Fitting a helical minibinder to a Rhodovulum acetyltransferase

A surface that mixes carboxylates with aromatic rings and prolines poses a problem of balance: a partner must cover the nonpolar groups while compensating any polar group it deprives of water. The site considered here, on a GNAT family acetyltransferase from Rhodovulum, is such a surface. All structures and binding outcomes below are computed rather than measured.

The target sequence is: MTVIRAARPQYAPAMAFLLNRVIAEGGSTAIEHPVTQDDMLTWMQDAPDRSCWHVALSQAGDLAEFQWAEPHPGLPRDAADIASFVCADHRQRGTGTELFQLTQAACRAHGYRWINAAIRSDNAGGLRFYARLGFTTWKTDPDARLCNGQVTGKTYKRFDL

The starting binder, 63 residues in three helices, is: MDELKRRAEARMIKYLAMYGPEVDERYIDYIIEELVERNPEIDEDLVKEIRYELKKLMEEYLQ

A model of the two together, with the target as the first chain:
Amino acid sequence: MTVIRAARPQYAPAMAFLLNRVIAEGGSTAIEHPVTQDDMLTWMQDAPDRSCWHVALSQAGDLAEFQWAEPHPGLPRDAADIASFVCADHRQRGTGTELFQLTQAACRAHGYRWINAAIRSDNAGGLRFYARLGFTTWKTDPDARLCNGQVTGKTYKRFDL
Amino acid sequence: MDELKRRAEARMIKYLAMYGPEVDERYIDYIIEELVERNPEIDEDLVKEIRYELKKLMEEYLQ
């Protein structure tokens, strides 16, 4: 049975490890370089009154997936920006839906009106995931690229709270 | 150690990593505004130094 709960600082090493595996797999995140556990701690503490972070733990206690929502300078103040990270060996377990139930409740409590997801347009799995959660597309940028120059496009989806 | 500077730079690196070429001066302004809000007694010279370093980081990261 998977345990879903708010992230805590002691999970930062496992969260960094998972994110680095997702980055190494490629194809789903725009992040190109490994992150440290100190980066993760700093990010988690960045806006505690306007952010939320949730983890999914396996029955063995291994971190399987995590999700955050936070303010973003390119969005209106009433919108949160969401990110979800799961490795390929865990993608088919349905924990992302359970994480999102907690995320949307936390975003409502913080006073947000909607949640934005910025997804690489070449990330078919990510596009399907947010669509199944009820996100709808509101903007696309087919010319968007990573810092390394790779053109991936970007699709922006929203979920109204 | 300049903990406030280190945290501002870590946040900037996150934005550059996640959004790449979309990052501009608005992201720096956002970081600085929240920094000042959370640290109302912050030294103005330190704020100027942090802003300068974030701009340098942005320019180097984005070529």
């Amino acid at each position: 049975m998977t345990v879903i709960r708010a992230a805590r600082p002691q999970y930062a090493p496992a969260m960094a490890f998972l994110l680095n595996r997702v980055i190494a797999e490629g194809g789903s995140t725009a992040i190109e370089h490994p992150v440290t556990q100190d980066d993760m701690l700093t990010w988690m503490q960045d806006a505690p009154d306007r952010s939320c972070w949730h983890v999914a733990l396996s029955q063995a206690g291994d971190l399987a997936e995590f999700q955050w929502a936070e303010p973003h300078p390119g969005l209106p103040r009433d919108a949160a920006d969401i990110a979800s990270f799961v490795c390929a060996d865990h993608r088919q377990r349905g924990t992302g839906t359970e994480l999102f139930q907690l995320t949307q409740a936390a975003c409502r409590a913080h006073g947000y009106r909607w949640i934005n997801a910025a997804i690489r347009s070449d990330n078919a799995g990510g596009l399907r995931f947010y669509a199944r959660l009820g996100f709808t597309t509101w903007k696309t940028d087919p010319d968007a690229r990573l810092c390394n120059g790779q053109v991936t496009g970007k699709t922006y989806k929203r979920f109204d709270l | 150690m300049d903990e406030l500077k280190r945290r501002a730079e870590a946040r900037m690196i996150k934005y550059l990593a996640m959004y790449g070429p979309e990052v501009d001066e608005r992201y720096i302004d956002y970081i600085i505004e929240e920094l000042v809000e959370r640290n109302p007694e912050i030294d103005e010279d330190l704020v100027k130094e942090i802003r300068y370093e974030l701009k340098k980081l942005m320019e180097e990261y984005l070529q």

Each variant is made from the incumbent, the best design so far, and every substitution is in the binder.

The first substitution is Ala10Ser, in helix 1, where alanine rests against target Thr42 and has a backbone hydrogen bond with target Trp43. Predicted binding goes up, and the variant becomes the incumbent. Serine keeps both contacts and adds hydrogen bonds to target Asp39 and Trp43, so the gain probably comes from satisfying polar partners with little added bulk.

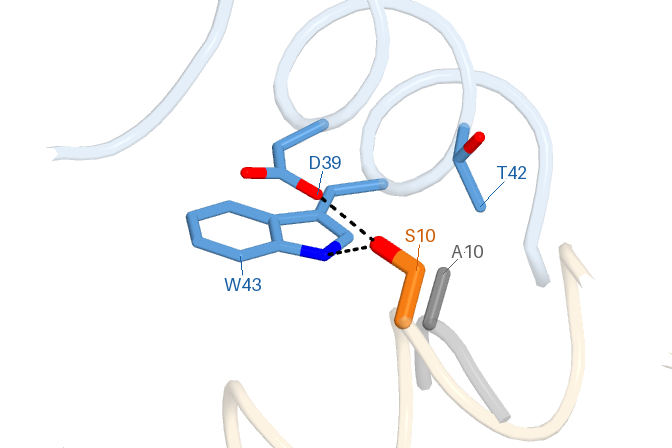
Ala10Ser, with the old side chain gray, the new one orange, and target Asp39, Thr42 and Trp43 blue. In every panel, a dashed line is a polar contact in that particular model; a bond that most other predictions lack is treated as absent in the text.

Arg6Gln replaces a helix 1 residue hydrogen-bonded to target Thr42, while Gln63Tyr changes the terminal residue, which has no lasting contact. The result is likely worse binding, and neither is kept. Neither new residue engages the target. The lost hydrogen bond is a plausible cause, though the two effects are not separated.

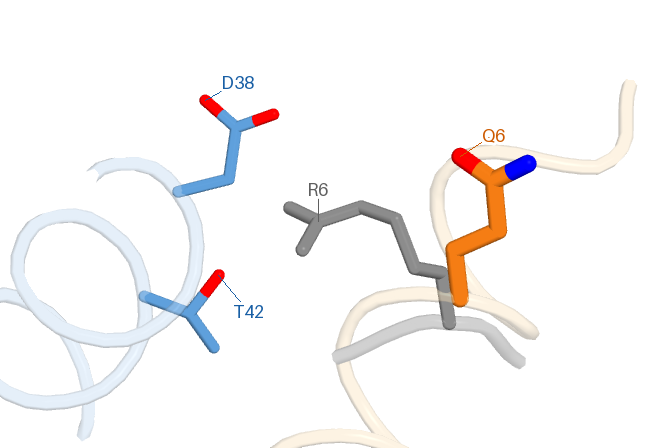
Arg6Gln beside target Asp38 and Thr42.

Lys14Ala shortens a helix 1 side chain that lies against target Trp43 and Trp68 and forms salt bridges with target Asp46 and Glu70. In silico, this should lower affinity, so lysine stays. Alanine touches target Ile23 and Trp43, but the binder shifts and its Ser10 loses its hydrogen bonds. Lysine appears to help hold the helix in place.

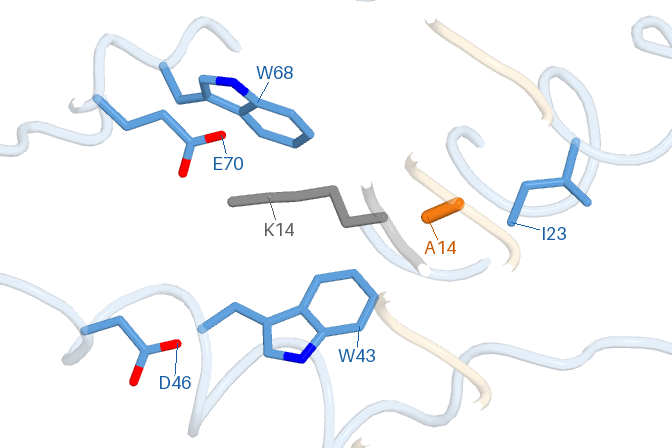
Lys14Ala among target Ile23, Trp43, Asp46, Trp68 and Glu70.

Tyr30Phe and Glu34Gln alter helix 2, where the tyrosine covers target Pro71 and Pro73 and the glutamate grazes target Asp46 and Ala47. Predicted binding shows little movement in either direction, and the incumbent stands. Phenylalanine keeps both proline contacts and adds target His72, while glutamine finds no regular partner. The tyrosine hydroxyl seems dispensable.

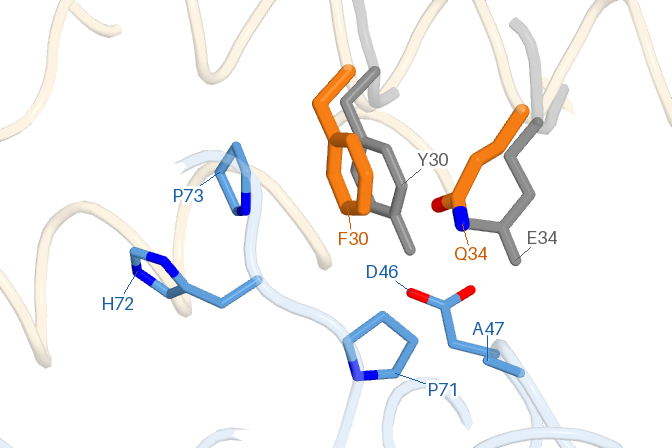
Tyr30Phe and Glu34Gln with target Asp46, Ala47, Pro71, His72 and Pro73.

Lys14Met puts a neutral chain of similar length in place of the lysine that spans the target's tryptophans and carboxylates. Set against the incumbent, this variant is a weaker predicted binder and is dropped. Methionine retains only the contact with target Trp43. Together with the alanine result, this suggests that length cannot replace positive charge.

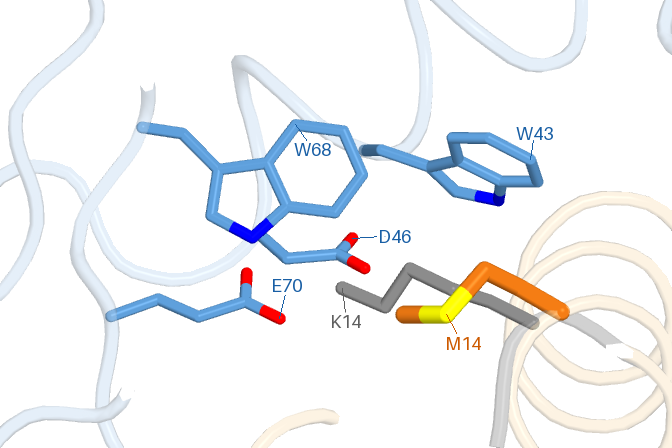
Lys14Met with target Trp43, Asp46, Trp68 and Glu70.

Arg11Leu removes a helix 1 salt bridge to target Asp46, and Glu34Arg reverses a charge at the fringe of that same aspartate. The variant is predicted to be strongly affinity-enhancing, and both substitutions are carried forward. Leucine nestles against target Thr42, Trp43 and Asp46, while binder Arg34 takes over the salt bridge and hydrogen-bonds to the aspartate's backbone. The pair plausibly adds nonpolar burial without sacrificing charge pairing, though neither can be credited alone.

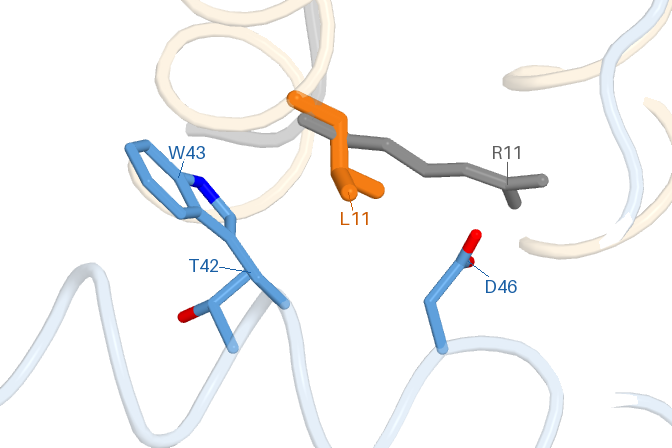
Arg11Leu with target Thr42, Trp43 and Asp46.

Ser10Ala and Leu11Arg revert the residues that hydrogen-bond to and lie against target Trp43, and Asp45Pro changes a helix 3 position without stable target contact. Predicted binding goes down sharply, and the incumbent remains. Alanine lacks the hydroxyl's bonds, and arginine exchanges contact with target Thr42 and Trp43 for salt bridges to target Asp46 and Glu70. Those losses may matter, as may proline's tendency to disrupt helices.

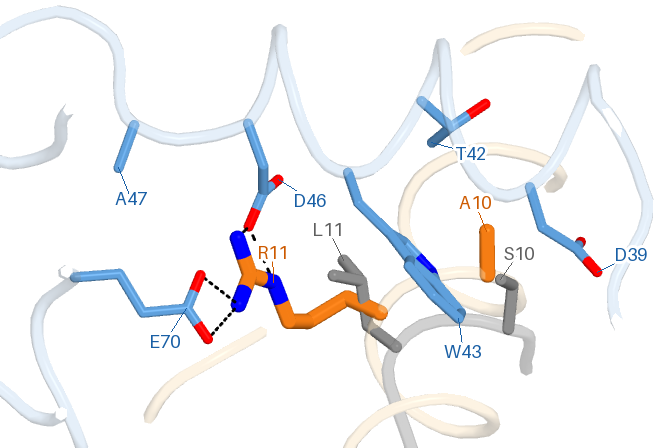
Leu11Arg and Ser10Ala near target Asp39, Thr42, Trp43, Asp46 and Glu70.

Lys14Arg, Tyr15Ala and Arg26Met come together. The lysine meets target Trp43 and Glu70, the neighbouring tyrosine covers target His72 and Pro73, and the helix 2 arginine skims target Pro73 and Gly74. In short, much worse binding is expected, and none is retained. Binder Arg14 still pairs with the carboxylates and Met26 reaches target Pro73, but binder Ala15 loses touch. Removing the ring is a reasonable suspect, although the bulkier cation could also contribute.

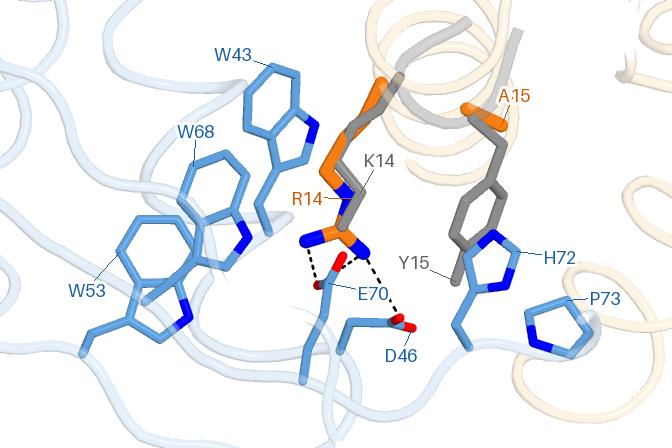
Lys14Arg and Tyr15Ala with target Trp43, Asp46, Trp68, Glu70, His72 and Pro73.

Tyr19Asn, Tyr27Phe and Tyr30Phe replace three tyrosines around one target loop. The first, ending helix 1, touches target His72 and hydrogen-bonds to target Asp81. The other two, in helix 2, lie on target Pro73, with binder Tyr27 also touching and hydrogen-bonding to the histidine. In silico, the combination should raise affinity, and it becomes the incumbent. Asparagine now hydrogen-bonds to target His72, and both phenylalanines cover that residue and target Pro73. Dividing the polar and nonpolar roles this way may spare the cost of burying hydroxyls.

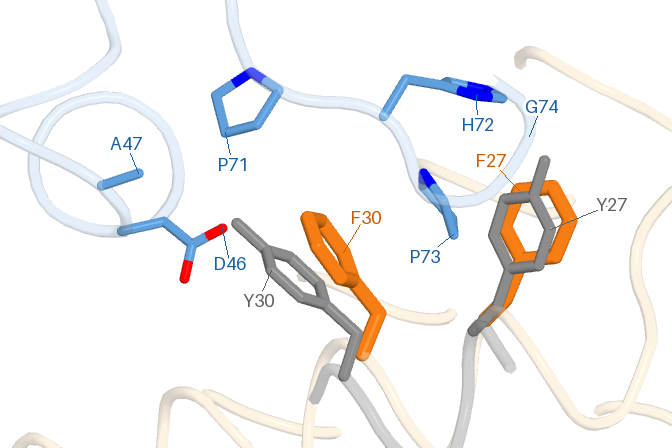
Tyr27Phe and Tyr30Phe beside target Pro71, His72, Pro73 and Gly74.

Phe27Ala removes a ring from target His72 and Pro73, while Arg34Tyr replaces the cation paired with target Asp46. The predicted direction is steeply downward, so both are discarded. Alanine reaches only the proline, tyrosine merely brushes target Asp46 and Ala47, and the binder moves. Lost packing and the lost salt bridge could each be responsible.

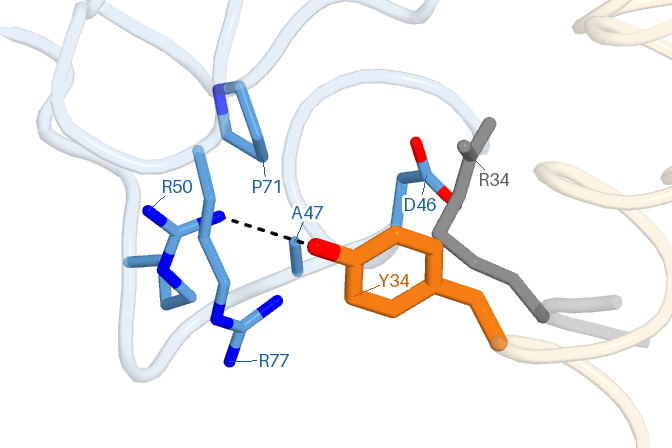
Arg34Tyr near target Asp46, Ala47 and Pro71.

Ser10Pro changes the hydrogen-bonding partner of target Asp39 and Trp43, and Phe27Val changes the ring on target His72 and Pro73. Compared with the incumbent, this is a far weaker binder in the model and is not adopted. Proline touches target Thr42 but loses the side-chain hydrogen bonds and may strain helix 1. Valine falls short of the histidine, which may add to the cost.

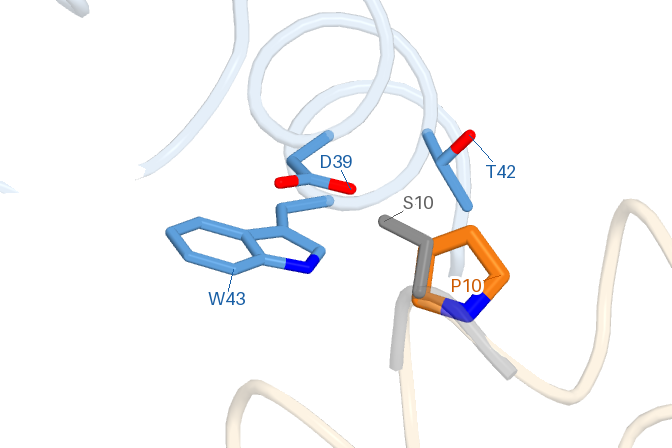
Ser10Pro with target Asp39, Thr42 and Trp43.

Phe27Arg exchanges that same ring for a cation, and Leu62Phe enlarges a helix 3 residue in glancing contact with target Cys147. The variant is computed to be strongly affinity-lowering and is set aside. Binder Phe62 settles against the cysteine, but Arg27 touches only target Pro73, and binder Asn19 loses its bond to target His72. As with alanine and valine, reduced contact with the histidine is a likely factor.

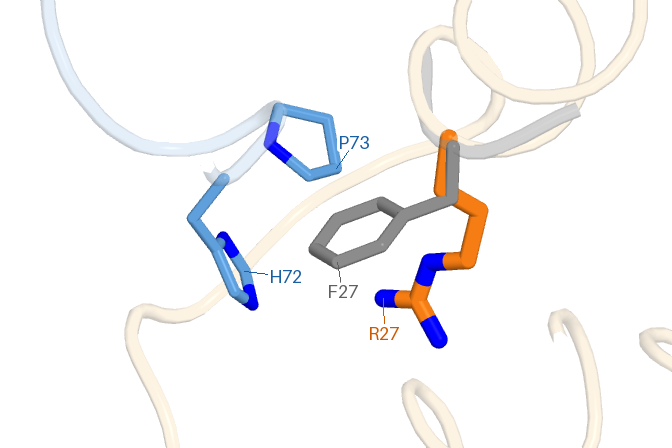
Phe27Arg beside target His72 and Pro73.

Ala17Leu enlarges a helix 1 residue touching target Ile31, while Tyr61Phe alters a helix 3 residue hydrogen-bonded to the backbone of target Ala30. Expected binding rises, and both substitutions join the incumbent. Leucine reaches target Ile23, phenylalanine lies against target Cys147, and binder Met18 regains contact with target Trp68. Better nonpolar packing probably explains the joint gain.

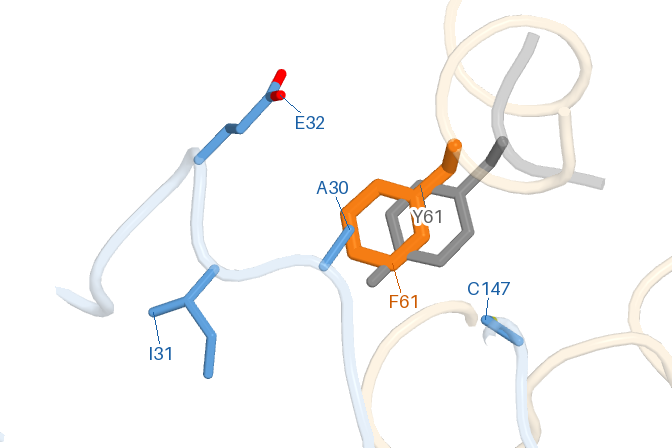
Tyr61Phe with target Ala30, Ile31, Glu32 and Cys147.

Leu16Asp and Arg26Glu introduce acids at a helix 1 position with no persistent contact and a helix 2 position bordering target Pro73 and Gly74. The forecast is much worse binding, and the incumbent holds. Aspartate meets target Ile31, glutamate stays clear of the target, and the binder shifts, loosening its hold on target Thr42 and Trp43. A carboxylate beside a hydrocarbon is probably costly, and the leucine may also have supported the fold.

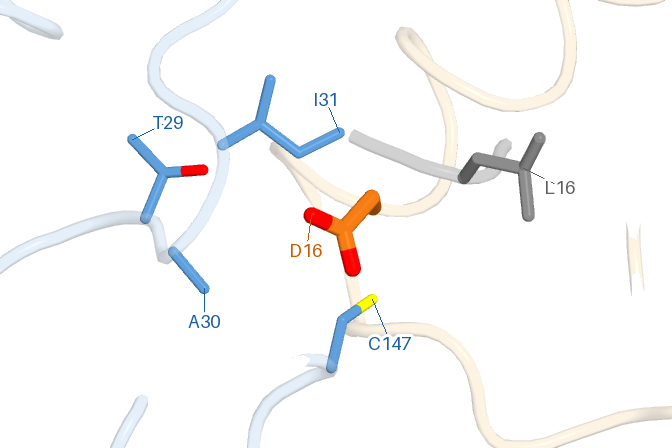
Leu16Asp near target Thr29, Ala30, Ile31 and Cys147.

Ile13Leu and Leu57Phe, in helices 1 and 3, replace residues that do not consistently reach the target. In silico, they should leave affinity about the same, and they are not kept. Binder Leu13 meets target His33, binder Phe57 remains unengaged, and binder Phe61 leaves target Cys147. Small gains and losses may cancel.

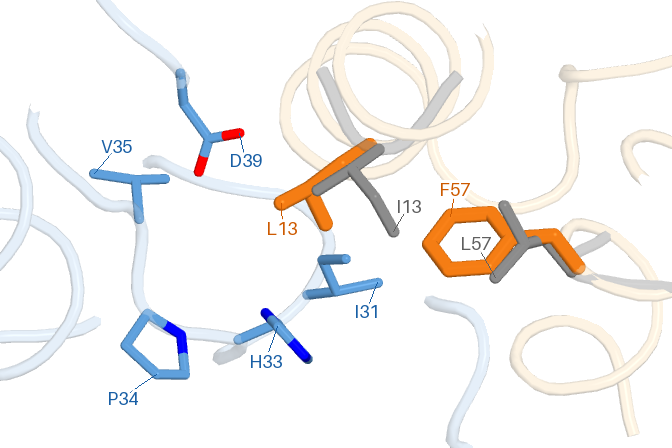
Ile13Leu and Leu57Phe with target Ile31, His33, Pro34, Val35 and Asp39.

Ile13Leu alone changes only the branching of that unengaged isoleucine. Predicted binding is essentially level, leaving the incumbent in place. Leucine just grazes target Asp39, and binder Phe61 again parts from target Cys147. The position seems indifferent to the choice between these isomers.

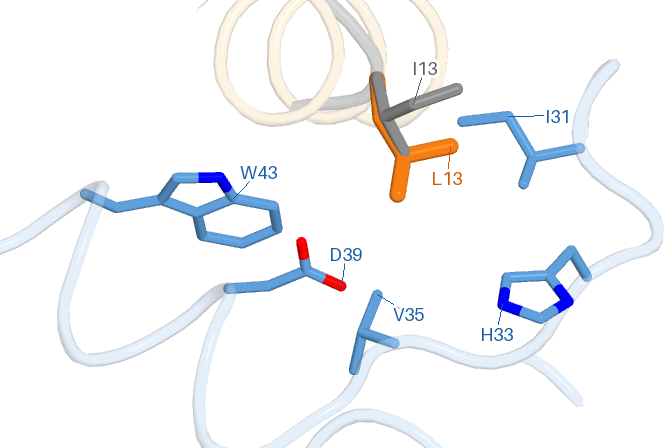
Ile13Leu with target Ile31, His33, Val35, Asp39 and Trp43.

The best design carries Ala10Ser, Arg11Leu, Ala17Leu, Tyr19Asn, Tyr27Phe, Tyr30Phe, Glu34Arg and Tyr61Phe. It is predicted to bind far better than the start, with a confidently modelled interface.

Its sequence is: MDELKRRAESLMIKYLLMNGPEVDERFIDFIIERLVERNPEIDEDLVKEIRYELKKLMEEFLQ

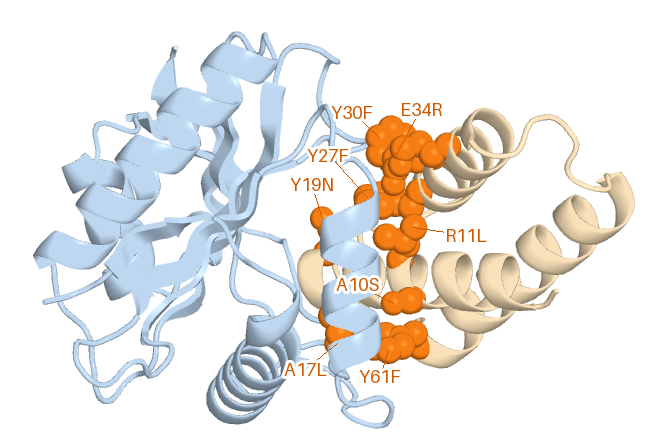
The final complex, with the target pale blue, the binder pale orange and side chains that differ from the start as orange spheres.

For this target, the predictions favor a binder whose first helix meets target Trp43 with a small hydrogen-bonding side chain at position 10, leucine at 11 and lysine at 14, the last paired with target Glu70. Arginine at binder position 34 supplies the countercharge for target Asp46. The target's His72 and Pro73 loop is best served by aromatic rings at binder positions 15, 27 and 30, with asparagine at 19, while nonpolar residues at binder positions 17 and 61 extend the packing. Among these preferences, only those at 10 and 14 rest on single substitutions. The predictions argue against neutralizing binder position 14 and, less directly, against removing the ring at 27 or the arginine at 6, placing prolines in the helices, or introducing acids at 16 and 26.